Side-chain replacements in a minibinder against SecB

The target is preprotein translocase subunit SecB: MPEENYQSTHKEINVHLESIRVNKAFLTTIEEMKGYLKGKSYFNADNLRFDAGQTSMTINFTPDNLNKDEALVLFTEARVLYNTNEHSGFVVAKSKMTFLGAIKWNENDVQNFLNQRAIEIMTPVLKKITFLMYALFDSSEIIGMVPDLLELAAKRVEGSHSED

The starting minibinder is: SDDFDFDSYDEDEYVLTVIYLYDEDIDEEEIFLKLKNGLDDPEIFRVSKDELQEKLQELLEQAPDGKKRRIRFQYRFPLKN

Modelled complex:
Amino acid sequence: MPEENYQSTHKEINVHLESIRVNKAFLTTIEEMKGYLKGKSYFNADNLRFDAGQTSMTINFTPDNLNKDEALVLFTEARVLYNTNEHSGFVVAKSKMTFLGAIKWNENDVQNFLNQRAIEIMTPVLKKITFLMYALFDSSEIIGMVPDLLELAAKRVEGSHSED
Amino acid sequence: SDDFDFDSYDEDEYVLTVIYLYDEDIDEEEIFLKLKNGLDDPEIFRVSKDELQEKLQELLEQAPDGKKRRIRFQYRFPLKN
């Protein structure tokens, strides 16, 4: 079967970014941010820390149009908290994407796709969040760099077994 | 609609969330399957990477008639000390 040898149905999937929407983008004191995030589900409350230089990031995906004669739609969300000595910055951004060529996909197809290309998918959202973080903080307050969110996400994906 | 609320659940849905959590303390990735059946309390299953696909399929097939199946994927990046 020639199609099964090395022709991946996922190799030539065109990604159309339909929208990016910023839901939250603000800077406040550490104590006020602790109060704001208390009782919310943005992060795991047990592991949430506010040490200077720390980043917390949660990335969400959910597909639509599974098992249909329509292109897959993917809703994404990234939640990023970054702290300095004085302030805490919080950004939430969402996107909607259409994957021309991903037709009649099931849950396993999406899982395999994300295992391979999650960083590429999240790049526009993560770049926008990085830009917003630099815009929120006074440059003199940032010692070094706002964390490289793409590098952090890539490190996580590489820790998952890649099927290449 | 262009917006999806990842913090809400619908009583008419059967939602499975695959959660990838990197534990910096032991330099390991943990995988959880969170099952939210309508408004019931969630059930959480810890799975290995090798078990994930089989367990996911098992739970998807258990979806009650009359509920819409939905799958979500979540990547949690831990805080550094």
């Amino acid at each position: 079967m020639p199609e099964e040898n090395y022709q991946s149905t996922h190799k030539e999937i065109n990604v159309h970014l339909e929208s990016i929407r910023v839901n939250k983008a603000f800077l406040t004191t550490i104590e006020e941010m602790k109060g704001y995030l208390k009782g919310k589900s943005y992060f795991n409350a047990d592991n949430l820390r506010f040490d200077a230089g720390q980043t917390s990031m949660t990335i969400n995906f959910t597909p639509d149009n599974l098992n249909k004669d329509e292109a897959l739609v993917l809703f994404t969300e990234a939640r990023v908290l970054y702290n300095t000595n004085e302030h805490s910055g919080f950004v939430v951004a969402k996107s909607k994407m259409t994957f021309l060529g991903a037709i009649k996909w099931n849950e396993n197809d999406v899982q395999n796709f994300l295992n391979q290309r999650a960083i590429e998918i999240m790049t526009p959202v993560l770049k926008k969040i990085t830009f917003l973080m630099y815009a929120l903080f006074d440059s003199s307050e940032i010692i070094g760099m706002v964390p490289d969110l793409l590098e952090l996400a890539a490190k996580r994906v590489e820790g998952s077994h890649s099927e290449d | 609609s262009d917006d999806f609320d990842f913090d809400s659940y619908d009583e008419d849905e059967y939602v499975l969330t695959v959660i990838y959590l990197y534990d910096e303390d032991i330099d390991e990735e943990e995988i959880f399957l969170k099952l939210k059946n309508g408004l019931d309390d969630p059930e959480i299953f810890r799975v290995s990477k090798d078990e994930l696909q089989e367990k996911l399929q098992e739970l998807l097939e258990q979806a009650p008639d009359g509920k819409k199946r939905r799958i979500r994927f979540q990547y949690r990046f831990p805080l550094k000390n």

All structures and binding effects here are computed predictions, not experimental findings.

The binder carrying Y20W + L60N is predicted to bind far more weakly than the template, meaning the best design so far, here the starting one. In the template, Y20 on the first strand grazes target Q111, N115 and R156, while L60 on the helix rests against target E107. The variant has no reliable bound position. A bulkier ring or the loss of a helix-friendly leucine could be responsible, and neither replacement is kept.

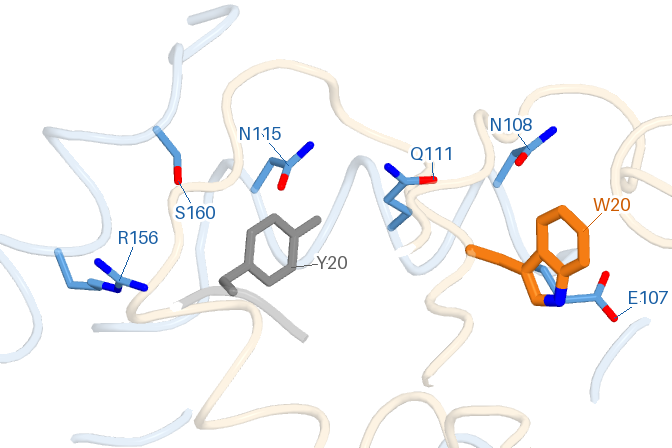
Y20W is overlaid on the template's pose, with the old side chain gray, the new one orange, and target residues including Q111, N115 and R156 blue. In every panel, a dashed line is a polar contact in that particular model; some don't hold up in repeat predictions, and the text doesn't count them.

The predicted outcome of D23W + K49N is a large loss of binding. Binder D23, on the first strand, has no lasting contact with the target, and K49, on the helix, only brushes target S160. The variant cannot be placed with confidence, and these sparse contacts do not explain why. The template stays.

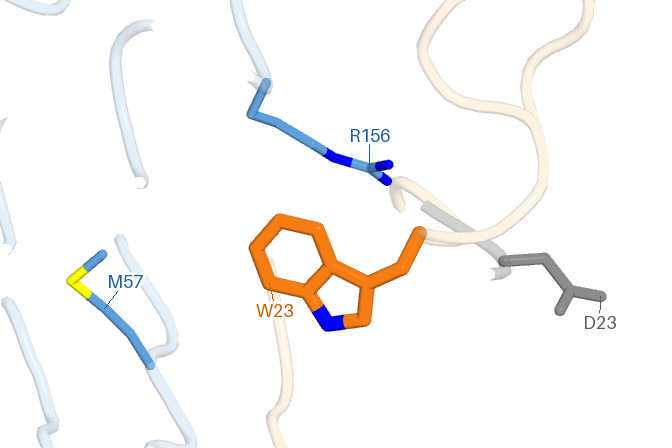
D23W is overlaid on the template's pose, with target M57 and R156.

I71V is likely a wash for predicted binding. On the binder's fourth strand, valine keeps isoleucine's backbone hydrogen bond to target T62 and its packing against target P63 and E107. Both side chains are branched and suit a strand, so the extra carbon appears dispensable. A tie does not displace the template.

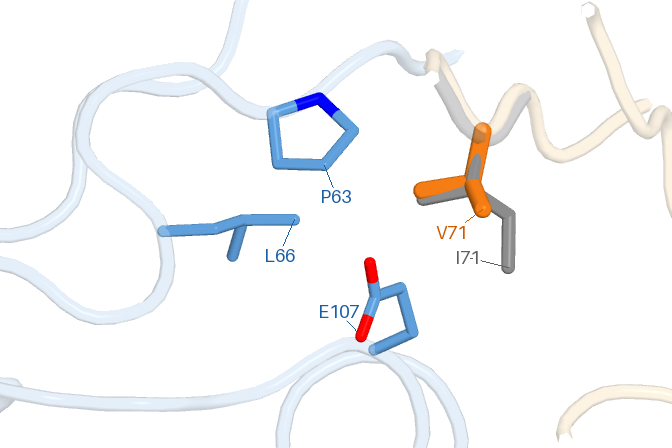
I71V is shown with target P63, L66 and E107.

Note that F6N + R72N is expected to weaken the complex. F6, in the binder's N-terminal loop, lies across target N60, F61, T62, F75, T76 and E77, whereas asparagine there only skims target R79. On the fourth strand, N72 turns a faint contact with target T62 into a hydrogen bond, but the binder shifts, and its D2 and D3 lose salt bridges to target K96 and K94. The ring plausibly anchors the loop, although the two effects are not separated here. The pair is dropped.

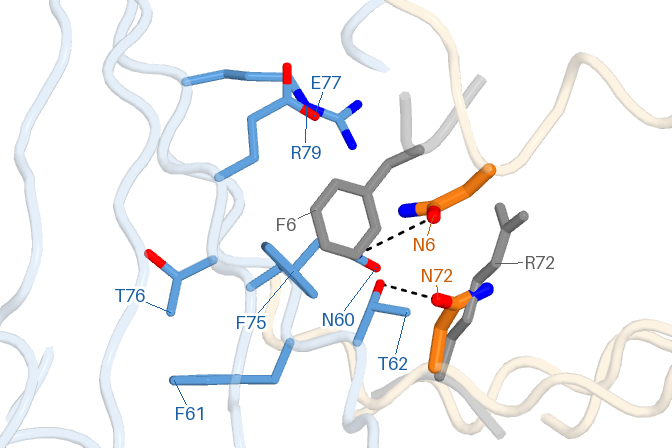
F6N + R72N is shown with target N60, F61, T62, F75, E77 and R79.

With L56Q, the binder falls far below the template in predicted binding and is set aside. L56, on the helix, makes only light contact with target N108 and Q111, yet glutamine leaves no dependable model of the complex. One possibility is that leucine supports the binder's own hydrophobic packing, which a polar amide would disturb.

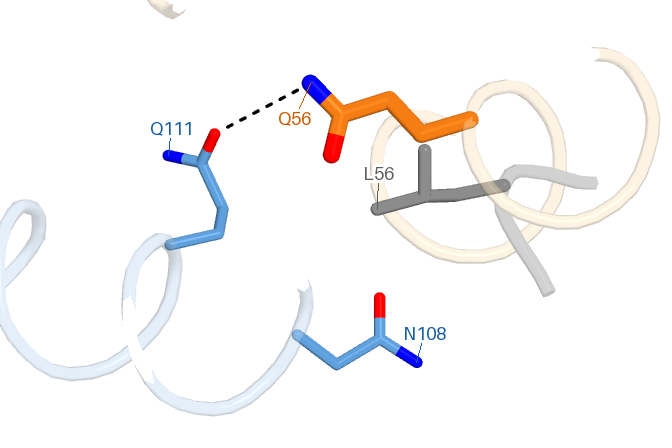
L56Q is shown with target N108 and Q111.

The computed outcome of Q53N is no real change in binding. This helix position trades packing against target N108 for a hydrogen bond to target Q111. Either amide seems to find a partner on this polar surface, and the template keeps Q53.

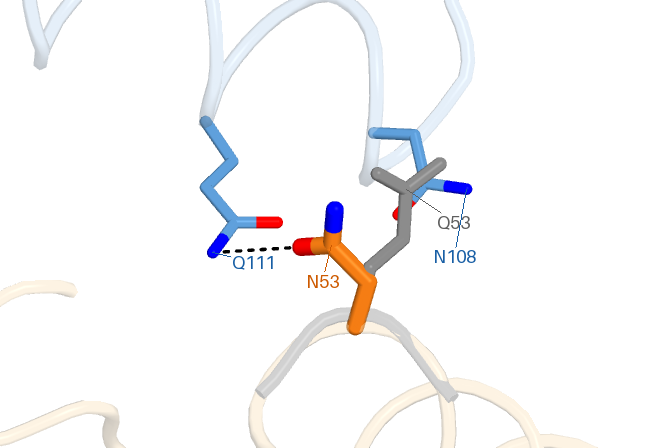
Q53N is shown with target N108 and Q111.

E29Q likely makes little difference to predicted binding. Removing the charge from this binder loop breaks a salt bridge to target R156, leaving glutamine just within reach of target S160. New contacts elsewhere, including binder Y75 with target A118 and binder F77 with target M122, may compensate. The template is unchanged.

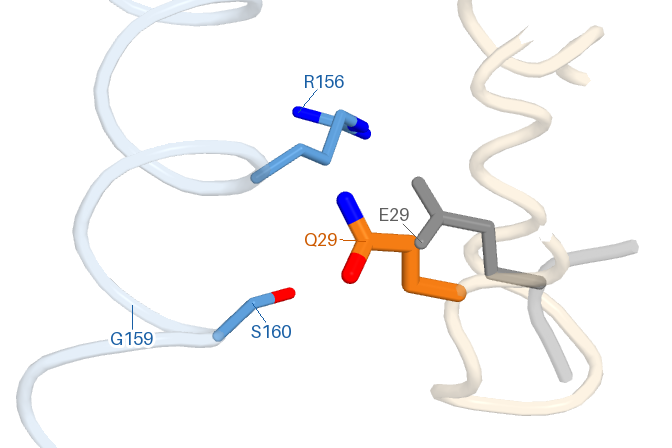
E29Q is shown with target R156, G159 and S160.

L79D is expected to strengthen the complex. Near the end of the binder's fourth strand, leucine sits against target L48, R49 and S56. Aspartate instead forms a salt bridge with target R156 and a backbone hydrogen bond to target Q54. Binder E29 gives up its own bridge to that arginine and settles against target S160. The charge pair may be more useful when it secures the end of the strand that runs alongside the target's own. L79D enters the template.

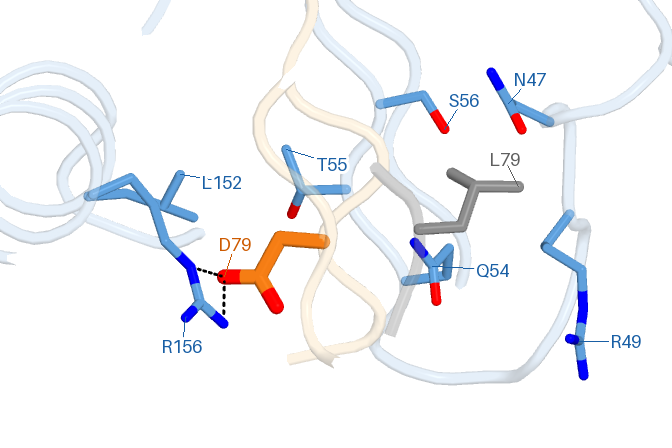
L79D is shown with target R49, Q54, S56 and R156.

Carrying F4L + R70P, the binder is predicted to underperform this new template. F4, in the N-terminal loop, leans on target F75 and makes a backbone hydrogen bond to target K94, while R70, on the fourth strand, grazes target T62. Neither new residue holds a steady contact, and binder F6 slips off target F61, T62 and F75. Losing the ring may loosen the loop, or proline may distort the strand. Both are discarded.

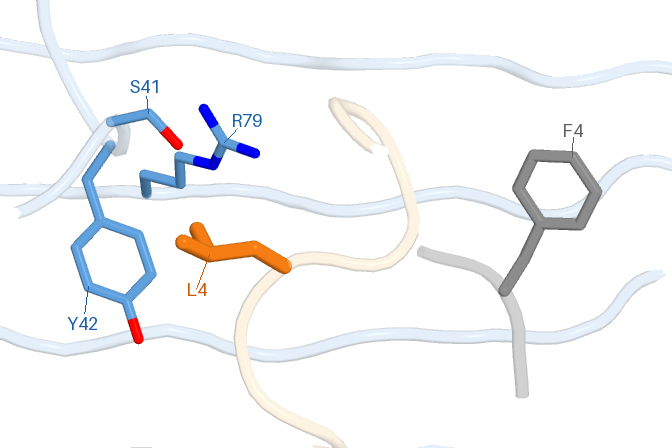
F4L is shown with target S41, Y42 and R79, with the old binder overlaid on the new pose.

The modelled outcome of D7L is a large loss of binding. D7, also in the N-terminal loop, forms a hydrogen bond with target S41 and a salt bridge with target R79. Leucine can make neither, and its binder neighbor F6 loses touch with target F61 and T62. The aspartate therefore seems to help hold the loop in place, and it stays.

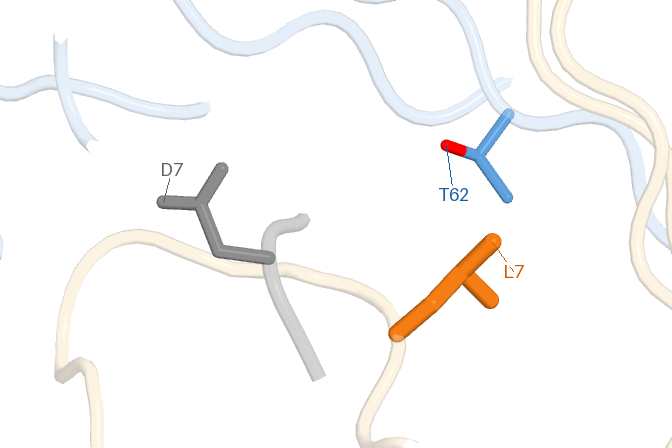
D7L is shown with target T62, with the old binder overlaid on the new pose.

D27E + Y75W is likely neutral for predicted binding. On the fourth strand, tryptophan preserves tyrosine's backbone pairing with target I59 and its packing against target F61 and A118, while exchanging target M122 for L114. This hydrophobic patch apparently accepts either ring. In a binder loop, D27E loses only a faint contact with target S160. Neither is adopted.

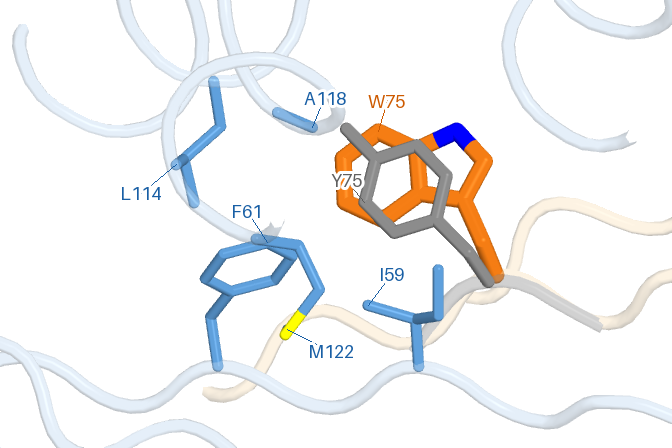
Y75W is shown with target I59, F61, L114, A118 and M122.

Y20K + I71V is expected to leave the complex about as strong as before. Binder Y20 hydrogen bonds to target Q111 in the current template, and lysine bonds to target N115 instead, perhaps an even trade. Valine again fits against target P63 and E107. The template remains as it is.

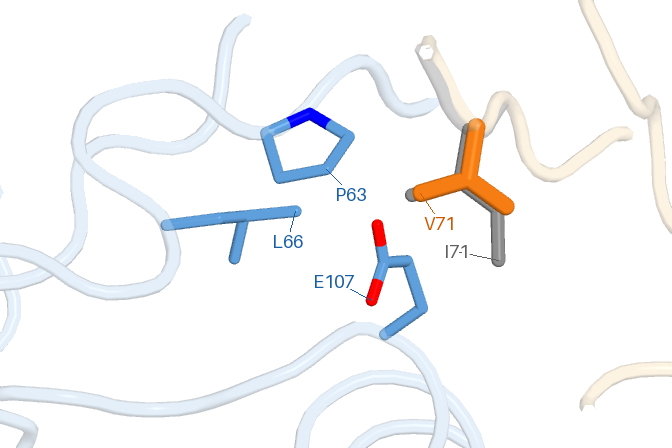
I71V is shown with target P63, L66 and E107.

The binder with E29N + Q57H matches the template in predicted binding and is not carried forward. Asparagine rests against target S160 as glutamate does, and histidine on the helix gives up only a glancing contact with target N108. With binder D79 already paired to target R156, there is presumably little to lose.

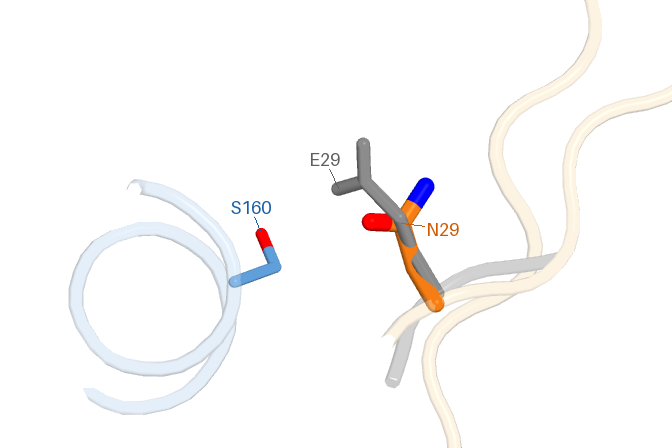
E29N is shown with target S160.

The predicted outcome of E29Y + Q74Y is a steep drop in binding. On the fourth strand, Y74 still lies against target T58 and N60 but lacks glutamine's hydrogen bond to the latter. Binder Y29 spreads over target R156, V157 and S160. Elsewhere, binder D7 loses its salt bridge to target R79, and binder Y22 loses target V157. Either large ring might displace useful contacts, so the cause stays open, and the pair is rejected.

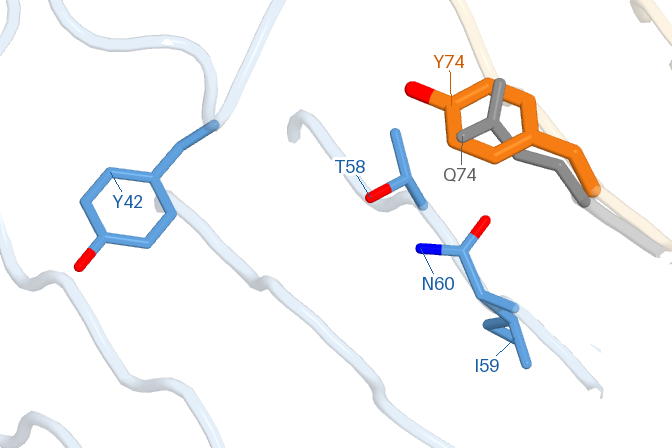
Q74Y is shown with target Y42, T58, I59 and N60.

F4Y + P78L is likely an improvement in predicted binding. Tyrosine keeps a ring against target F75 and also reaches target T62, though the backbone bond to target K94 goes. On the fourth strand, P78 only skims target Q54 and T55, whereas leucine nestles against target R49, Q54 and S56. Binder E24 also gains a salt bridge to target R156, and binder R70 gains hydrogen bonds to target T62 and the backbone of P63. Leucine offers more reach and generally suits a strand better than proline, but either replacement could account for the gain. Both enter the template.

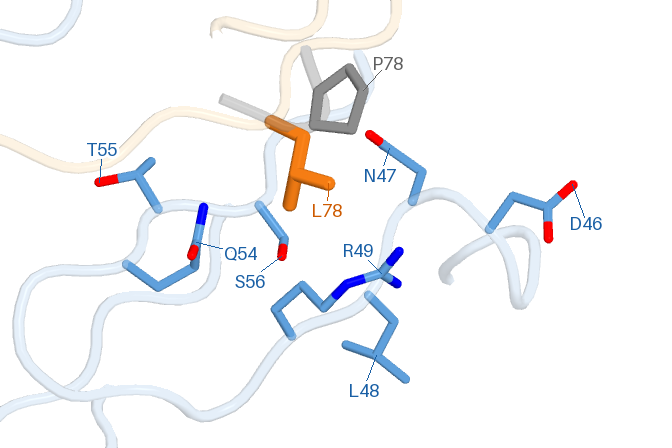
P78L is shown with target R49, Q54, T55 and S56.

Note that F6G is expected to weaken the complex. The ring's contacts with target N60, F61, T62, F75 and E77 vanish, and glycine merely brushes target R79. Binder D2 and D3 again lose their salt bridges to target K96 and K94. Because this replacement comes alone, it supports the inference that the ring anchors the surrounding loop. F6 is retained.

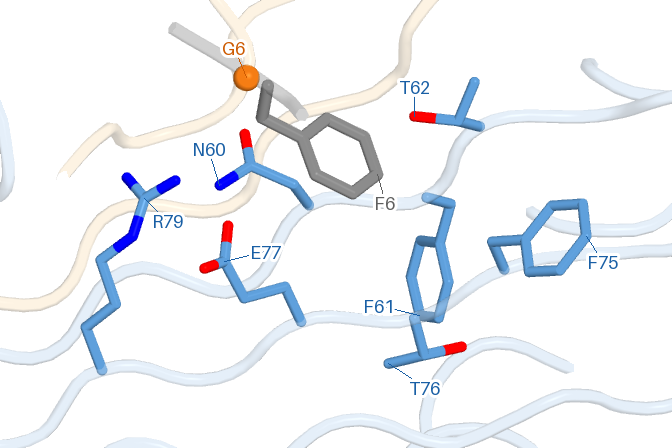
F6G is shown with target N60, F61, T62, F75, E77 and R79.

The best design carries F4Y + P78L + L79D. Its interface is modelled with confidence, and it is predicted to bind far better than the starting minibinder. Its sequence is: SDDYDFDSYDEDEYVLTVIYLYDEDIDEEEIFLKLKNGLDDPEIFRVSKDELQEKLQELLEQAPDGKKRRIRFQYRFLDKN

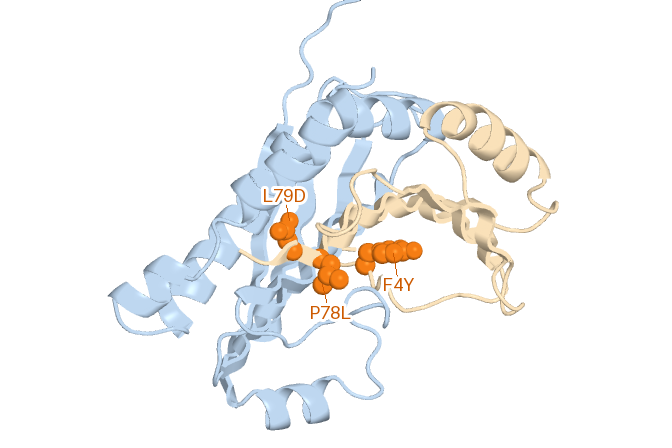
The final complex has the target in pale blue and the binder in pale orange, with the side chains from F4Y + P78L + L79D as orange spheres.

The predictions favor a binder whose fourth strand pairs with the target's backbone at M57, I59 and F61. Along that strand, aromatic side chains at binder positions 73, 75 and 77 cover hydrophobic target surface, with tyrosine or tryptophan acceptable at 75. Binder Q74 supplies a hydrogen bond to target N60, and an aspartate at 79 pairs with target R156. Leucine at 78 is favored together with tyrosine at 4.

They also favor an N-terminal binder loop with rings at positions 4 and 6 against target T62 and F75, and acidic residues at 2, 3 and 7 facing the target's lysines and arginines. Binder positions 29, 53 and 71 tolerate conservative changes. On the same computed evidence, avoid removing the binder's F6 ring, making D7 hydrophobic or putting a polar amide in place of L56. Treat proline at 70, tyrosines at 29 and 74, tryptophans at 20 and 23, and asparagines at 49, 60 and 72 with caution, since each appears only in a pair predicted to weaken binding.